Nanobody design against fungal prefoldin subunit 2

The site on fungal prefoldin subunit 2 posed a problem of mixed chemistry. Its helices presented leucines and an isoleucine among charged and polar side chains, so a binder had to cover a hydrophobic patch while satisfying its polar rim.

Target sequence: MSSAATQKPAQAAGQKRQLSEQEAAQLYQSRRSELQGIASKIGELEGEADEHKLVIDTLTEASKADPDRKCFRLIGGVLVERTVKEVLPALQTNLEGLKQILETLLKQYKQKESELQDFQREYAN

Starting nanobody: QVQLVESGGGLVQPGRSLRLSCAASGYTISDAIMAWYRQAPGKQRELVASILSRGGTIYADSVKGRFTISRDNGKNTVYLQMNSLKPEDTAVYYCNVILYDYWGQGTQVTVSS

Here is the predicted structure of the unmutated complex.
Amino acid sequence: MSSAATQKPAQAAGQKRQLSEQEAAQLYQSRRSELQGIASKIGELEGEADEHKLVIDTLTEASKADPDRKCFRLIGGVLVERTVKEVLPALQTNLEGLKQILETLLKQYKQKESELQDFQREYAN
Amino acid sequence: QVQLVESGGGLVQPGRSLRLSCAASGYTISDAIMAWYRQAPGKQRELVASILSRGGTIYADSVKGRFTISRDNGKNTVYLQMNSLKPEDTAVYYCNVILYDYWGQGTQVTVSS
């Protein structure tokens, strides 16, 4: 977060910044844009995770009938032929990787959201 | 068939920069979710940065503002620009394609006086 100390009169030990209405509005809007950016990334990854869960559920059922059943998947323009037995562990690992990235973003979202709420409480009045 | 080749690691002094490359073959990275992970001795592998299908970037808090992930679709390569390196950044760095679960062999980065 940027410091606002250069042009402000209050450099004292009190540590509370004095912001003009225009500066407060700009900072609020900037913080909202950051949250929207994080939310967009979360939505993209949740869609990917949901697709993985659906495929995992489908292949789990197919594996009960025939673990050696062939399956094909288009990943980044590459068509991959494998057995269901081979693919399921890889998909679980992929889902774990997606969840780790999601966890990072959710933490960052919550932290930024809390900071915005504190900002609103302090300056919006 | 699919290969990821990391390069660009080395020994550098604190405060210096390195640029890691991850060249992909047999796989088109333009729509991929790519990630850089690192693992220091005796520690768990941790996420460093990721670039999403639409180009959004994610960074671990410990590297935010110092590291930049980028993608060059013409070279089918992902980069990690690492600025202001610290001894804590010492690790083996791995490139990963999230949805295909393919990993490179890793490249060593050592930051030391």

All structures and binding outcomes here were computed, and none was measured. Numbering runs sequentially along each chain, without an antibody scheme.

Initially, the binder's CDR2 lay against target K41, E44, L45, I101 and L105. CDR3 reached target H52, I75, N94, L98 and I101, and CDR1 touched target I75 and G76. Each candidate added binder mutations to the current lead, which changed only where stated.

Candidate 1. The L52F, Y100G variant was compared with the starting design, and its predicted binding was much worse. Binder L52 in CDR2 had rested on target K41, E44 and L45, and binder Y100 in CDR3 on target I75. No reliable pose emerged, so the effects of adding one ring and removing another could not be traced.

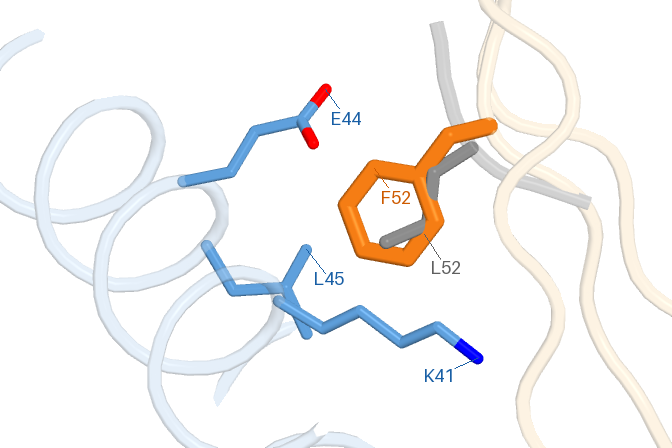
L52F beside target K41, E44 and L45, with the old side chain gray, the new one orange and target residues blue. Here and below, any dashes link polar atoms that lie close in one sampled model; a bond that most other predictions lack is treated as absent in the text.

Candidate 2. The short version for Y100G with D101G: likely much better binding. Binder position 100 gave up packing on target I75 for a backbone hydrogen bond to target N94. Binder positions 99 and 101 lost their own backbone bonds to that asparagine, but binder L99 now packed against it and binder I98 reached target G97. Glycine's flexibility may have let CDR3 settle against the helix. This became the current lead.

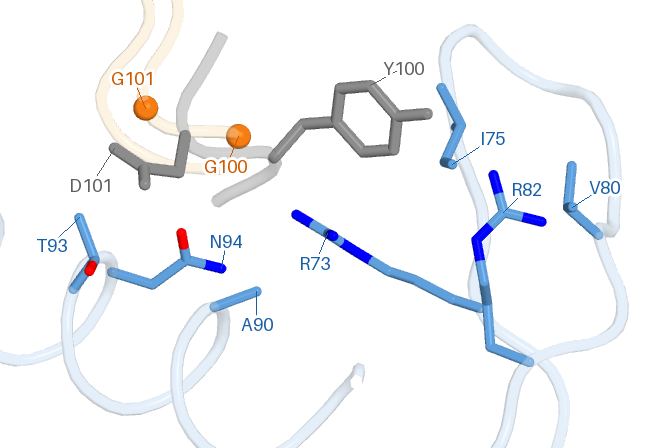
Y100G and D101G near target I75, T93 and N94.

Candidate 3. With R54W and Y102F, predicted association was strongly disfavored relative to the current lead. Binder R54 in CDR2 had packed on target E44 and hydrogen-bonded to it through the backbone, while binder Y102 only grazed target I75. The variant could not be placed reliably. Losing a positive charge beside a glutamate was one plausible cause.

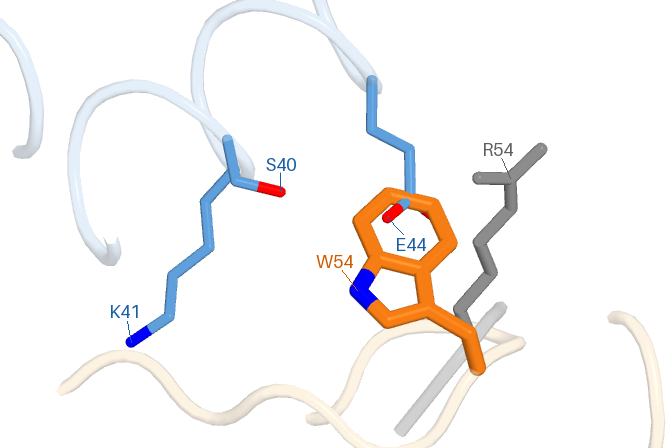
R54W laid onto the earlier pose, with target S40, K41 and E44.

Candidate 4. Y27W with S50N drew a computed verdict of a large loss. Binder Y27 in CDR1 had lain on target loop residue G76, and binder S50 had brushed target I101. No dependable pose showed whether the larger ring or the polar amide was poorly tolerated.

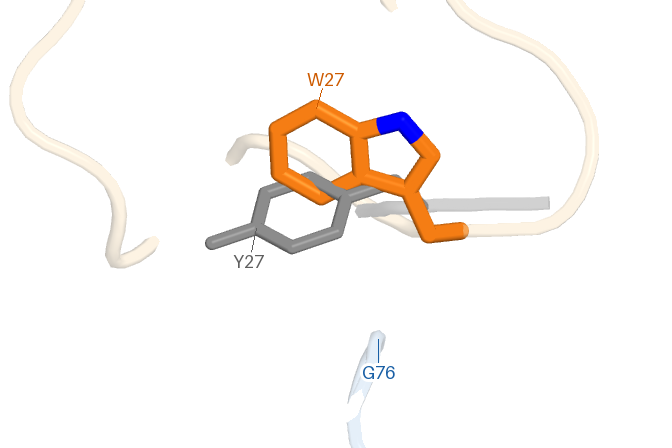
Y27W laid onto the earlier pose, beside target G76.

Candidate 5. So, I98W with Y102M versus the current lead: the variant was expected to bind far more weakly. Binder I98 had covered target G97, L98 and I101. In a shifted pose, tryptophan met target L45, H52, N94 and L98, while binder M102 reached target R82. CDR2 lost contacts with target E44 and L105, suggesting that the bulky ring fitted only by displacing the binder.

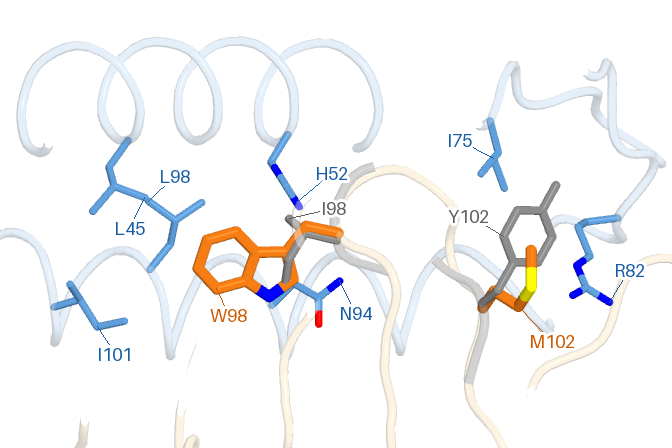
I98W and Y102M near target L45, H52, R82 and L98, with the old binder laid onto the new pose.

Candidate 6. The I58L, I98F variant was assessed next, and its modelled binding was far worse. Binder I58 had packed on target L105, and binder I98 on the patch around target L98. Both replacements stayed hydrophobic, yet no credible pose resulted, hinting that shape mattered too.

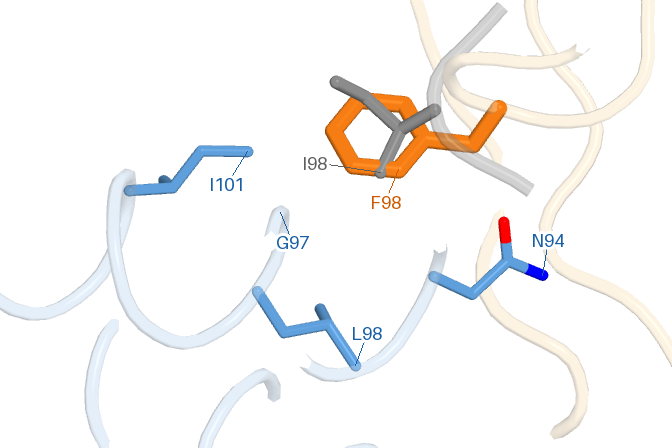
I98F with target N94, G97, L98 and I101.

Candidate 7. In short, for L52F with T57N: likely much worse binding. The pose moved, and binder F52 kept target K41 and L45 but exchanged target E44 for L105. Binder N57 lacked the threonine's backbone bond to target K41, and binder S53 and R54 lost theirs to target E44. New framework contacts with target G97 and Q100 apparently could not compensate.

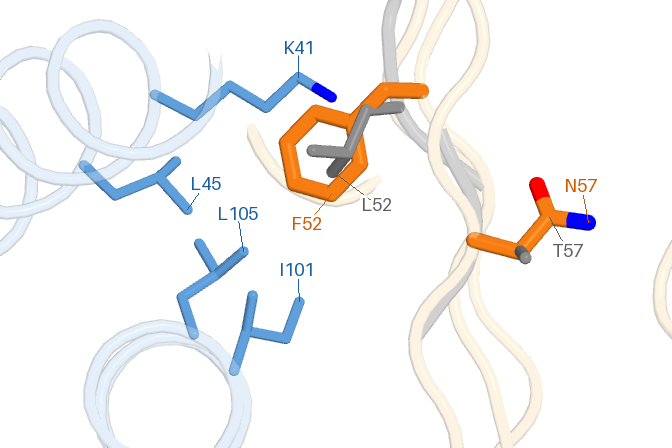
L52F and T57N near target K41, L45 and L105, with the old binder laid onto the new pose.

Candidate 8. For the binder carrying I33F and I58W, predicted association was heavily disfavored. Binder I33 in CDR1 had lightly touched target L45, L98 and I101, and binder I58 had rested on target L105. The rings may have crowded the interface, though no trustworthy pose was available to check.

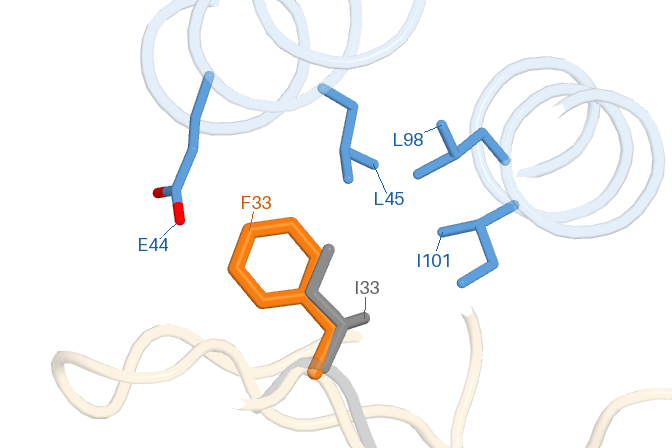
I33F laid onto the earlier pose, with target E44, L45, L98 and I101.

Candidate 9. For L52R with I98G, the computed verdict was a large loss, and the pose was uncertain. Arginine put a charge where binder L52 had met target L45 and K41, and glycine removed the side chain covering target G97, L98 and I101. Either could have undermined hydrophobic packing.

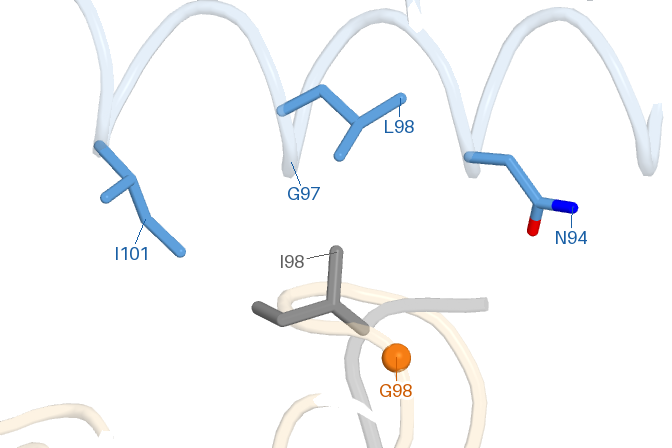
I98G laid onto the earlier pose, with target G97, L98 and I101.

Candidate 10. Against the current lead, I33T with I98S was predicted to bind much more weakly. In an altered pose, binder T33 hydrogen-bonded to target E48. Binder S98 touched target L98 and made a backbone bond to target N94, but left target G97 and I101. Bonds to target E44 and Q108 were lost, and binder K64 approached the like-charged target K112. Polar gains seemingly did not repay these costs.

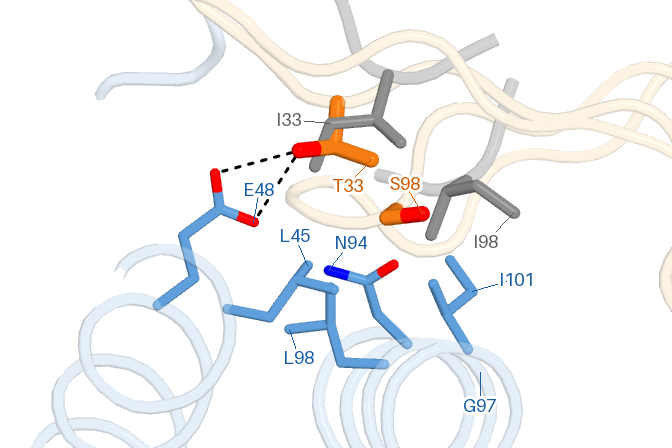
I98S and I33T near target E48, N94, L98 and I101.

Candidate 11. The G100L, Y102I variant was weighed against the current lead, and its predicted binding was worse. Binder L100 made its backbone bond to target R73 instead of N94, and binder I102 had no stable contact. The bonds to target N94 reverted to binder positions 99 and 101, as in the starting design, suggesting that the more favorable arrangement depended on glycine at 100.

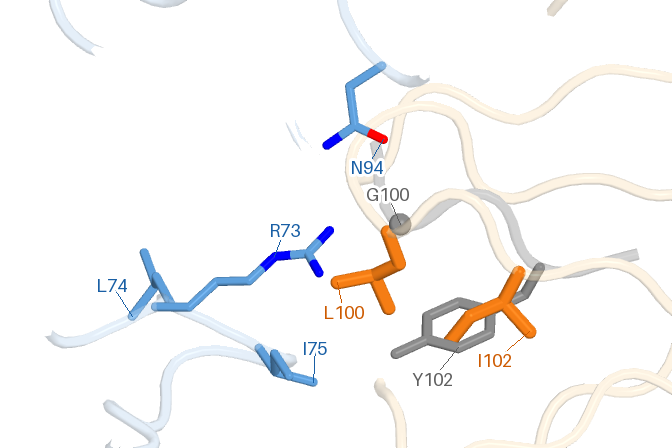
G100L and Y102I near target R73, I75 and N94.

Candidate 12. The summary for I98L with Y102W: likely worse binding. Binder L98 kept the isoleucine's three partners, and binder W102 packed more fully on target I75. However, framework L47 lost target I101, and the backbone bond to target N94 moved from binder G100 to L99, which may have outweighed the added packing.

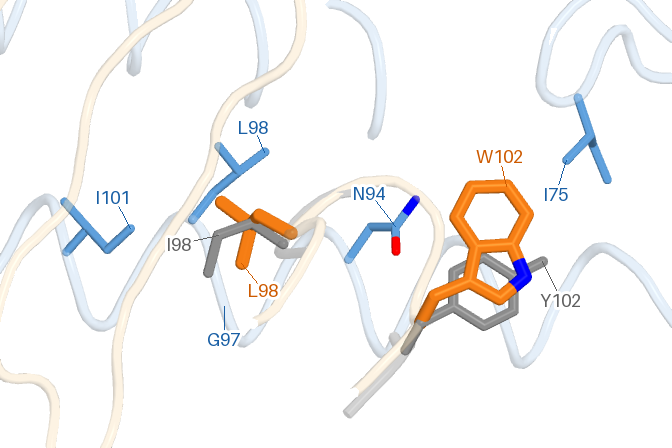
I98L and Y102W with target I75, G97, L98 and I101.

Candidate 13. With R54E and I98M, modelled association was strongly disfavored, and no convincing pose was found. Glutamate replaced binder R54 beside target E44, inviting repulsion, while flexible methionine replaced the branched isoleucine on target G97, L98 and I101. Their effects could not be separated.

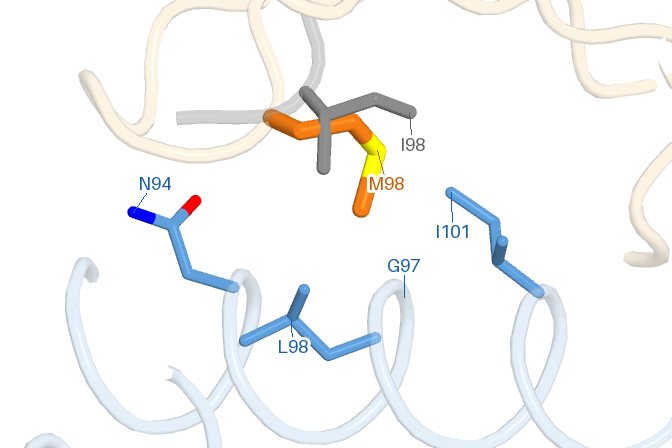
I98M with target N94, G97, L98 and I101.

Candidate 14. A32Q with I98V received a computed verdict of a gain. Binder position 32 in CDR1 had no lasting target contact before or after. Binder V98 kept target G97 and I101 but no longer packed on target L98. A smaller beta-branched side chain may have fitted more easily, although the contacts did not explain the gain. This became the current lead.

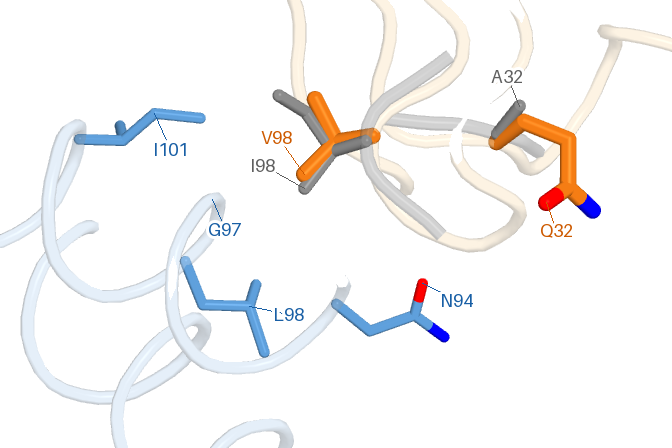
I98V and A32Q, with target N94, G97, L98 and I101.

Candidate 15. Next to the current lead, L52N with I58T was expected to bind far more weakly. Binder L52 and I58 had covered target L45 and L105 respectively, and polar replacements probably suited those leucines poorly. No reliable pose was obtained.

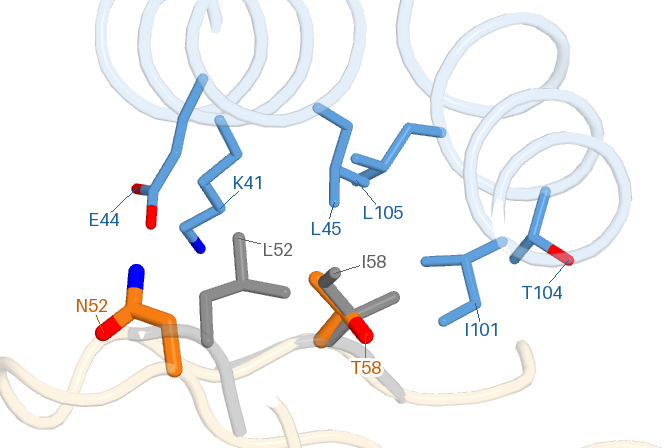
L52N and I58T laid onto the earlier pose, with target K41, E44, L45 and L105.

Candidate 16. The I33Y, V98L variant was compared with the current lead, and its predicted binding was worse. Binder Y33 hydrogen-bonded to target E44 and packed on target E44, L45 and E48, while binder L98 regained target L98. Yet framework Y37 lost its bond to target Q100, and framework L47 lost target I101. The extra bulk may have held the framework away.

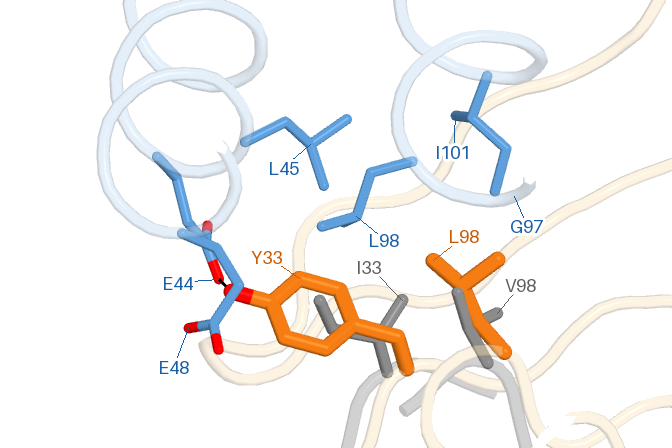
V98L and I33Y with target E44, L45, E48, L98 and I101.

The best design was candidate 14, carrying A32Q, I98V, Y100G and D101G. It had a confidently modelled interface and was predicted to bind far better than the start.

Final sequence: QVQLVESGGGLVQPGRSLRLSCAASGYTISDQIMAWYRQAPGKQRELVASILSRGGTIYADSVKGRFTISRDNGKNTVYLQMNSLKPEDTAVYYCNVVLGGYWGQGTQVTVSS

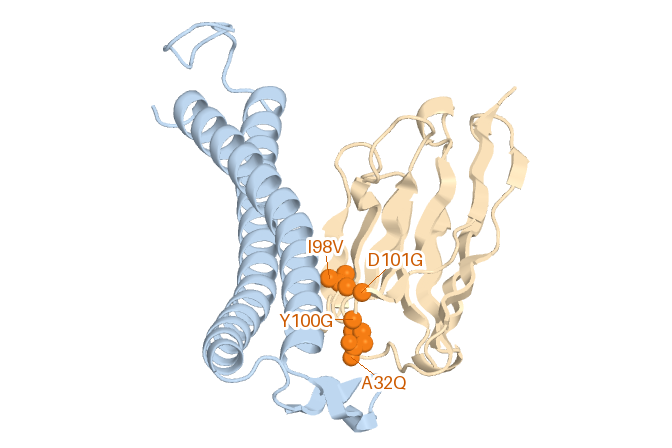
The final complex, with the target pale blue, the binder pale orange and side chains differing from the start as orange spheres.

The predictions favored compact aliphatic side chains on this target's helices: binder L52 on target L45, I58 on target L105, L47 on target I101 and T104, V98 on target G97 and I101, and L99 on target H52 and L98. They also favored glycines at binder positions 100 and 101, with G100 bonding to target N94. The rim was held by CDR2 backbone bonds to target K41, E44 and Q108, with binder R54 beside target E44, and by framework Y37 and D61 bonding to target Q100 and Q108.

Since mutations came in pairs, individual effects remained inferences. The predictions argued against aromatic or polar replacements at binder positions 33, 52, 58 and 98, leucine at 98 or 100, loss of the arginine at 54, and new contacts gained at the expense of the CDR2 and framework anchors.